A phenylalanine stands beside an isoleucine on one helix of Aeromonas hemoglobin, the target here, in a site that mixes hydrophobic, polar and charged side chains. The binder is a 73-residue minibinder that meets it with two helices and their connecting loop.

Target sequence: MTFDEIDLVQRAWSRISLFSNAFVREIYQELFRLDERLETMFSLTDDRLIDKVAQTLNTVLTSLEQLDSLRFIIRHLGERHRQYGVLPAHFDLVKEAMTRVMACRLGEYFTPALALAWSGAYDEIAAIMIEGLQAEEPCTEGADMDISQ

Starting binder: SRAARVRAARRRLALAQLLLRQIDYFFPTLDAFQFPPLHTPASRRTWRRSHDRVEARLRREIARLKRFLRENA

All structures and binding changes here are computed, not measured in a laboratory. Each variant is made from, and compared with, the best design so far, called the incumbent. Residues belong to the binder unless identified as the target's.

## Variant 1

Q: Can I order Phe26 to Met and Arg57 to Met without expecting to lose binding?

A: Yes, predicted binding holds steady. On the first helix, Met26 still touches target Thr56 and Ile73, though no longer Thr59. On the second, Met57 lies against target Phe72 as arginine did. Flexible hydrophobic chains seem adequate substitutes. The start remains the incumbent.

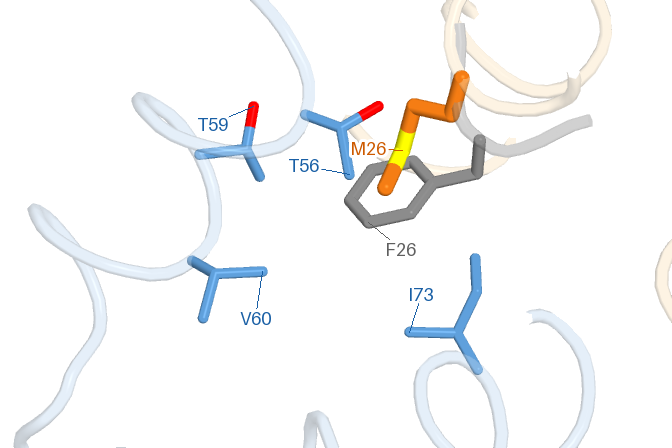
Phe26 to Met near target Thr56, Thr59 and Ile73, with the old side chain gray, the new orange and target residues blue. Here and below, any dashes link polar atoms that lie close in one sampled model; only those that persist from model to model count as bonds in the text.

## Variant 2

Q: How would Asp31 to Ala and Leu58 to Phe change the interaction with the target?

A: They are predicted to weaken it greatly. Alanine cannot keep the loop's salt bridge to target Arg48, and phenylalanine adds bulk where Leu58 meets target Phe72. Either could matter, but the binder cannot be placed reliably.

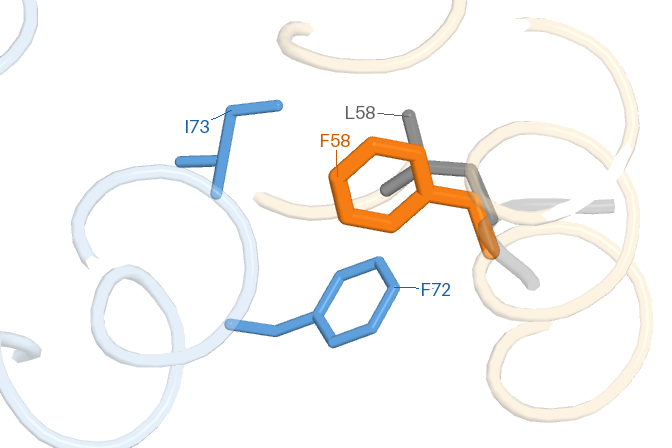
Leu58 to Phe beside target Phe72 and Ile73.

## Variant 3

Q: Would Tyr25 to Glu and Phe35 to Leu be a step backward?

A: No, the prediction is more like standing still. Glu25 keeps tyrosine's contact with target Gln55 but loses those with target Lys52 and Thr56. Leu35 takes over the packing against target Met41. Neither ring appears essential, and the incumbent stays.

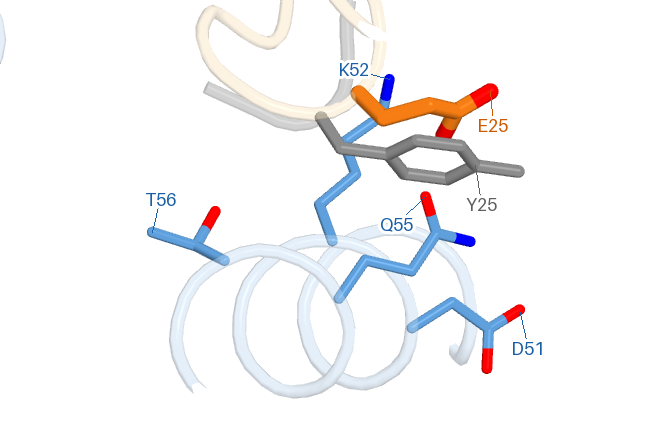
Tyr25 to Glu near target Lys52, Gln55 and Thr56.

## Variant 4

Q: Will Leu15 to Ala, Phe26 to Ile and Phe33 to Tyr let the binder engage more strongly?

A: No, predicted engagement is far weaker. The original residues cover target Gln66 and Leu70, the patch around target Thr56, and target Phe42 and Tyr84, respectively. Lost packing is plausible, but no trustworthy structure shows where.

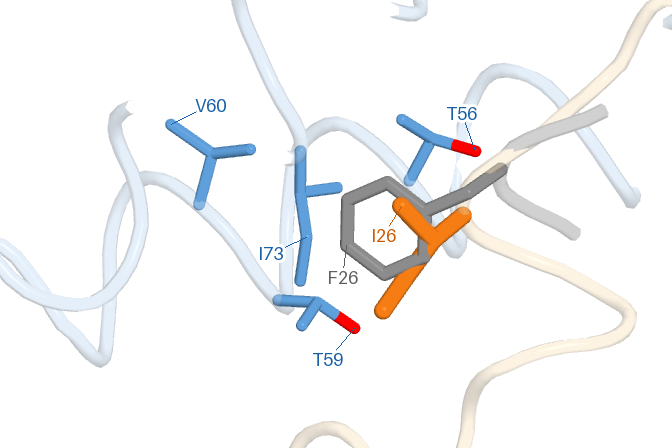
Phe26 to Ile near target Thr56, Thr59 and Ile73.

## Variant 5

Q: Would the variant with Phe27 to Asn and Pro28 to Gln bind better or worse than the incumbent?

A: Far worse, by prediction. Phe27 rests on target His76 and Arg80, while Pro28 only grazes the target. The new arrangement is uncertain, but the loop may miss the ring's packing, proline's stiffness or both.

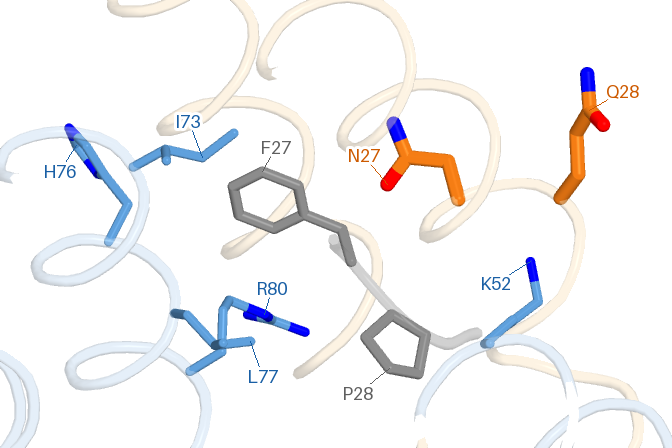
Phe27 to Asn and Pro28 to Gln, overlaid on the incumbent's pose near target Lys52, His76 and Arg80.

## Variant 6

Q: Can I order Phe35 to Pro and Ser50 to Ile without expecting to lose binding?

A: Yes, binding is predicted to improve greatly. Ser50, on the second helix, scarcely reaches the target, whereas isoleucine packs against target His76, Glu79 and Arg80, probably using their carbon-rich portions. Pro35 retains the contact with target Met41, and Pro28 gains a backbone hydrogen bond to target Arg80. Either replacement could contribute, and both carry forward.

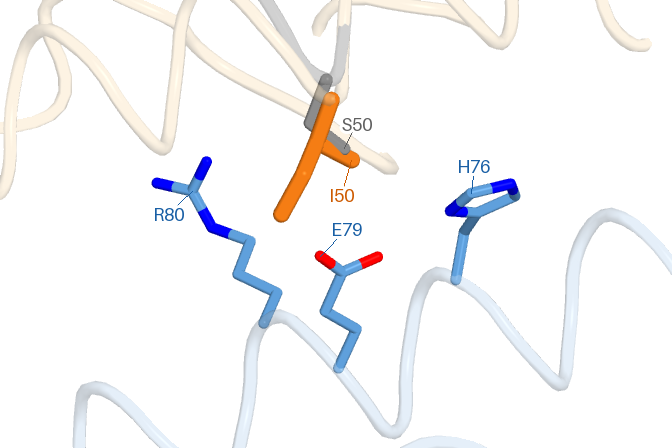
Ser50 to Ile beside target His76, Glu79 and Arg80.

## Variant 7

Q: How would Phe26 to Tyr, Arg45 to Val and Val54 to Ile change the interaction?

A: They would sharply weaken the modelled interaction. Tyr26 leaves target Ile73 and Leu77 and hydrogen-bonds to target Thr59, which loses its bond to binder Gln22. The hydroxyl may suit this largely hydrophobic patch poorly. However, Ile54 also changes, adding contacts with target Phe72 and Ile73. Position 45 makes no lasting contact either way.

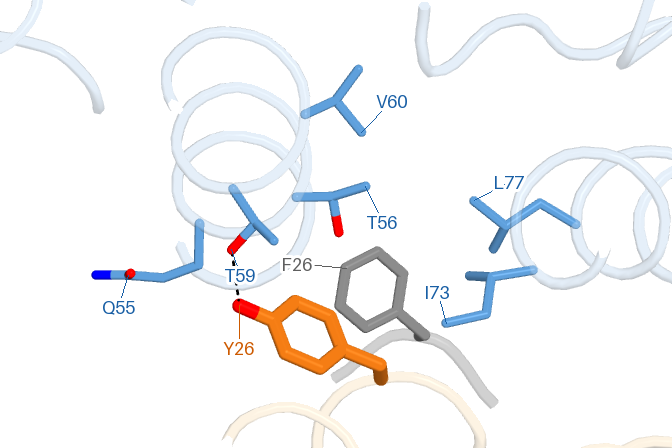
Phe26 to Tyr among target Thr56, Thr59, Ile73 and Leu77.

## Variant 8

Q: Would Leu15 to Lys, Phe26 to Tyr and Arg53 to His be a step backward?

A: Yes, predicted binding worsens greatly. With no dependable placement, there are three suspects: a charge where Leu15 meets target Leu70, the hydroxyl at position 26, and removal of Arg53's salt bridge to target Glu79.

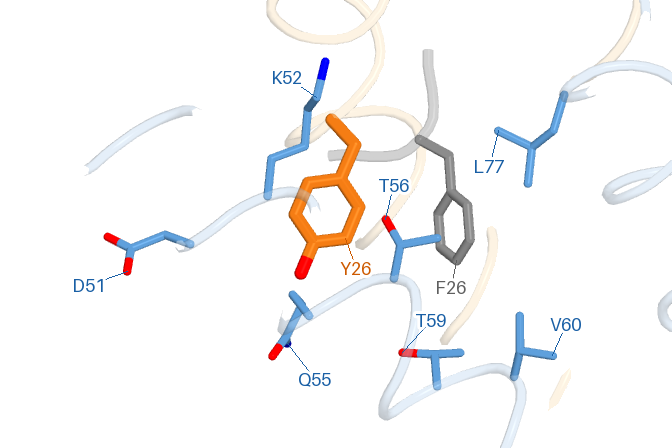
Phe26 to Tyr, overlaid on the incumbent's pose near target Thr56, Thr59 and Leu77.

## Variant 9

Q: Will Ala16 to Tyr, Leu19 to Val and Phe33 to Asp let the binder engage more strongly?

A: Yes, more strongly, the prediction says. Where alanine has no steady partner, Tyr16 reaches from the first helix to target Ser69, Phe72 and Ile73, hydrogen-bonding to the serine's backbone. The shorter Val19 keeps target Ile73 but releases Leu70. Asp33 stays against target Arg48 and adds a salt bridge to target Lys52, though it sits near the like-charged target Asp46. Added packing and charge pairing may both help. All three enter the incumbent.

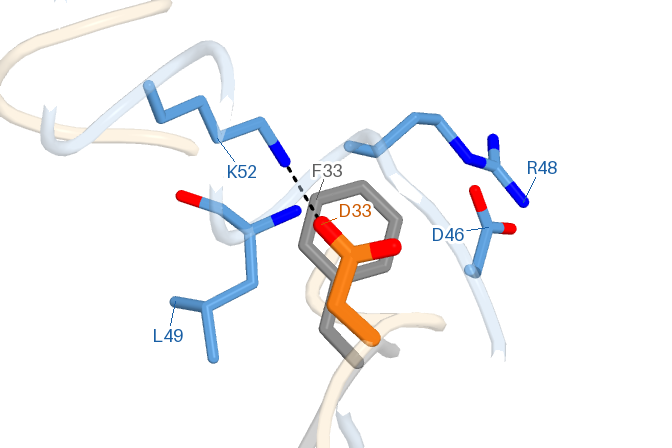
Phe33 to Asp among target Asp46, Arg48, Leu49 and Lys52.

## Variant 10

Q: Would the variant with Tyr25 to Asp and Phe26 to Ile bind better or worse than the incumbent?

A: Neither; predicted binding is about the same. Asp25 trades packing for a salt bridge to target Lys52. Ile26 gives up phenylalanine's packing and makes a backbone hydrogen bond to target Arg80. Gains may offset losses, and neither replacement is kept.

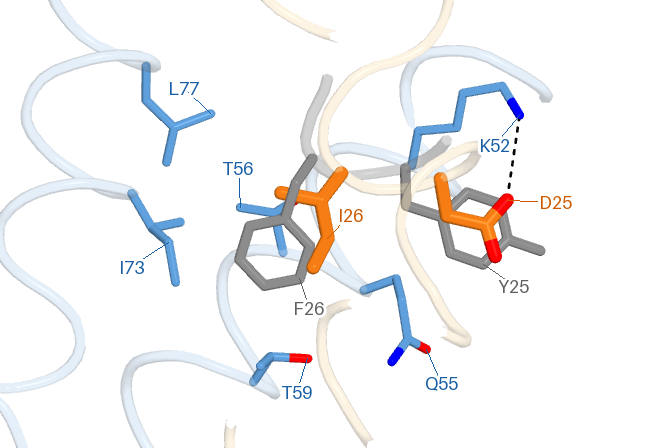
Tyr25 to Asp and Phe26 to Ile near target Lys52, Thr56 and Ile73.

## Variant 11

Q: Can I order Ala32 to Ser and Arg57 to His without expecting to lose binding?

A: Yes, binding is expected to hold steady. Loop position 32 has little contact in either form, and histidine leans on target Phe72 as arginine did, suggesting that both positions are tolerant. The incumbent stands.

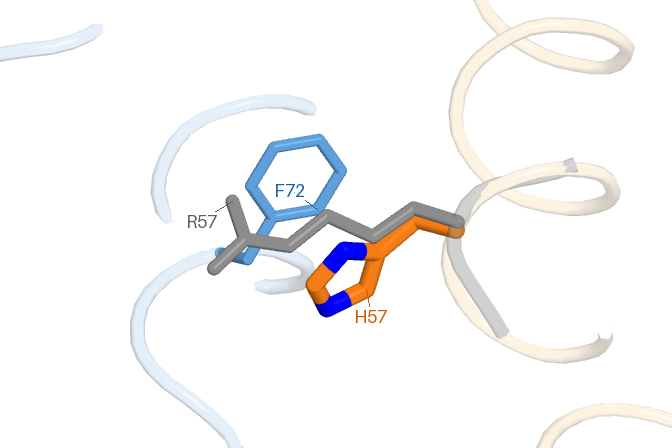
Arg57 to His beside target Phe72.

## Variant 12

Q: How would Leu15 to Ile, Phe26 to Ser and Asp31 to Gln change the interaction?

A: They are predicted to weaken it severely. The binder shifts, although Ile15 keeps leucine's partners. Ser26 loses the packing against target Thr56, Thr59, Ile73 and Leu77, while Gln31 loses a salt bridge to target Arg80 and a hydrogen bond to target Tyr84. These two seem the likelier causes.

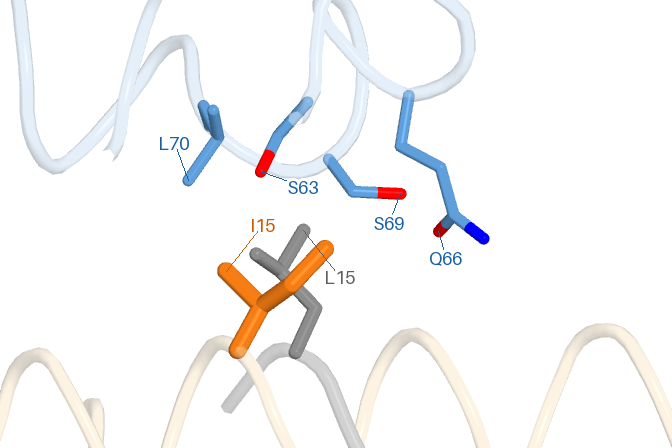
Leu15 to Ile near target Ser63, Gln66 and Leu70.

## Variant 13

Q: Would Phe27 to Met and Gln34 to Leu be a step backward?

A: No, computed binding stays about level. Met27 keeps target His76 and Leu77 and exchanges target Ile73 for Arg80, so a long hydrophobic chain seems sufficient. Leu34 leaves target Tyr84, which binder Pro35 picks up. Neither replacement carries forward.

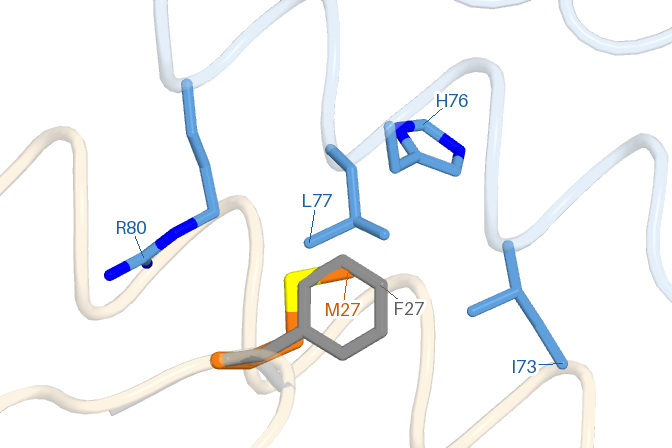
Phe27 to Met among target Ile73, His76, Leu77 and Arg80.

## Variant 14

Q: Will Leu15 to Ser, Pro28 to Trp and Pro35 to Leu let the binder engage more strongly?

A: No, far less strongly, as modelled. Ser15 loses target Ser63 and Leu70, Trp28 only brushes target Arg80 where proline packed, and Leu35 moves from target Met41 and Phe42 to Tyr84. The binder shifts, perhaps through lost helix packing or a loop reshaped without these prolines.

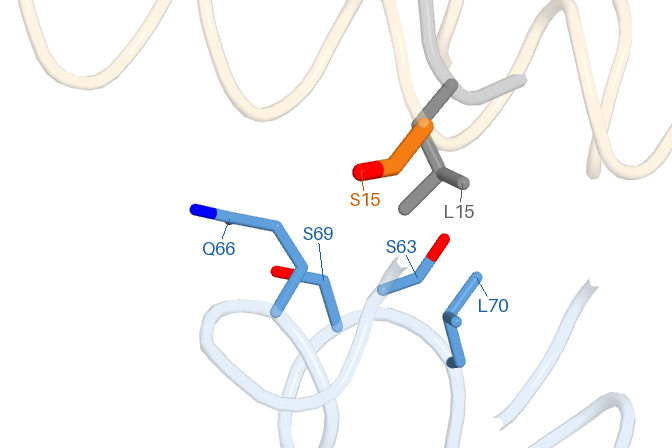
Leu15 to Ser near target Ser63, Gln66 and Leu70.

## Variant 15

Q: Would the variant with Leu15 to Asn, Asp31 to Met and Ser43 to Lys bind better or worse than the incumbent?

A: Much worse, by prediction. Asparagine puts a polar group where leucine meets target Leu70, methionine removes the charge paired with target Arg80, and lysine replaces a serine skimming target Gln83. No reliable complex emerges to distinguish these effects.

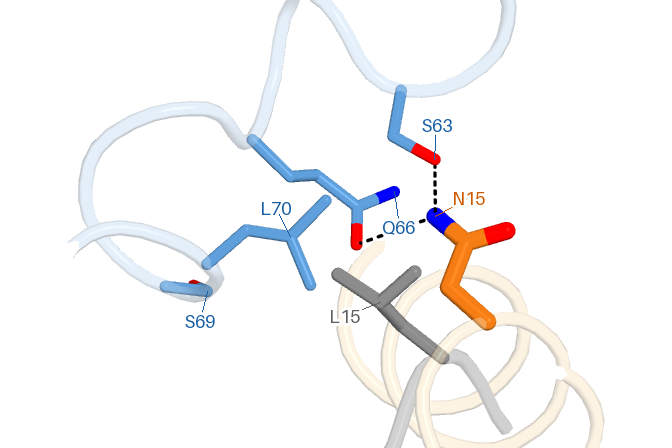
Leu15 to Asn near target Ser63, Gln66 and Leu70.

## Variant 16

Q: Can I order Leu30 to Asp and Trp47 to Phe without expecting to lose binding?

A: Yes, predicted binding improves. On the second helix, Phe47 keeps tryptophan's contact with target Arg80 and adds target Gln83 and Tyr84, so the smaller ring may fit better. Leu30 has no steady partner; Asp30 just reaches target Arg48, whose charge may favor it. Binder Asp31 loses its bonds to the target, yet this variant becomes the incumbent.

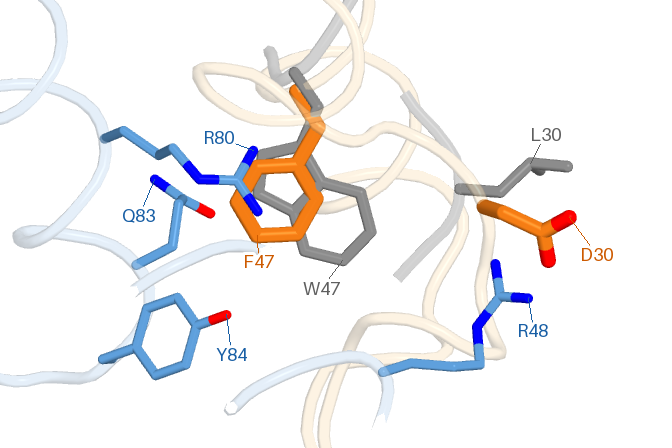
Leu30 to Asp and Trp47 to Phe near target Arg48, Arg80, Gln83 and Tyr84.

## Variant 17

Q: How would Gln22 to Ser, Asp33 to Ile and Thr46 to Leu change the interaction?

A: They would weaken the predicted interaction. The shorter Ser22 loses the hydrogen bond to target Thr59. Ile33 touches target Arg48 and Lys52 but cannot keep aspartate's salt bridges to them. Leu46 still meets target Gln83, so the lost polar bonds are the likelier explanation.

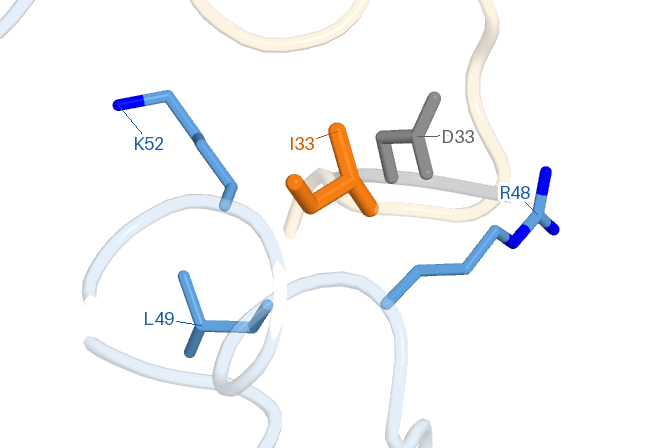
Asp33 to Ile near target Arg48, Leu49 and Lys52.

## What the target favors

Variant 16 is the best overall, predicted to bind far better than the start, with a confidently modelled interface. It carries Ala16 to Tyr, Leu19 to Val, Leu30 to Asp, Phe33 to Asp, Phe35 to Pro, Trp47 to Phe and Ser50 to Ile.

Final binder: SRAARVRAARRRLALYQLVLRQIDYFFPTDDADQPPPLHTPASRRTFRRIHDRVEARLRREIARLKRFLRENA

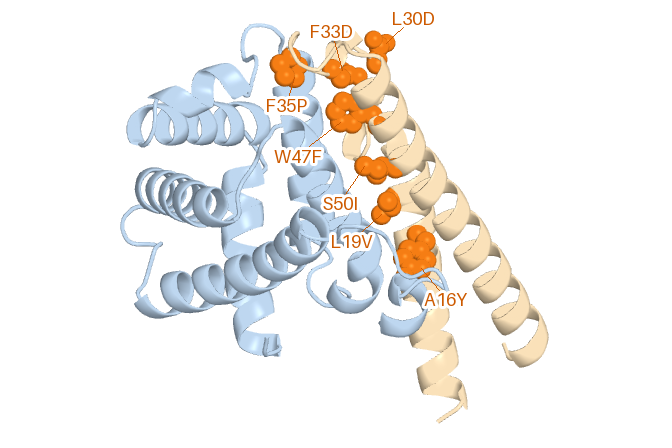
The final complex, with the target pale blue, the binder pale orange and side chains that differ from the start as orange spheres.

The predictions favor hydrophobic cover for target Leu70, Phe72, Ile73 and Leu77, supplied by binder Leu15, Tyr16, Val19, Phe26 and Phe27. Binder Ile50 and Phe47 extend that packing along the target helix from His76 to Tyr84. The favored loop has prolines at 28 and 35 and an aspartate at 33 facing target Arg48 and Lys52, while binder Gln22 hydrogen-bonds to target Thr59.

Binder positions 25, 32 and 57 appear tolerant, and methionine can serve at 26 or 27. Because replacements come in groups, individual blame remains an inference. Still, the predictions argue against tyrosine or serine at 26, small or polar residues at 15, and giving up Pro28. Replacing Asp31 also calls for caution: every variant that does so is predicted to bind far worse, although the final contacts show no role for it.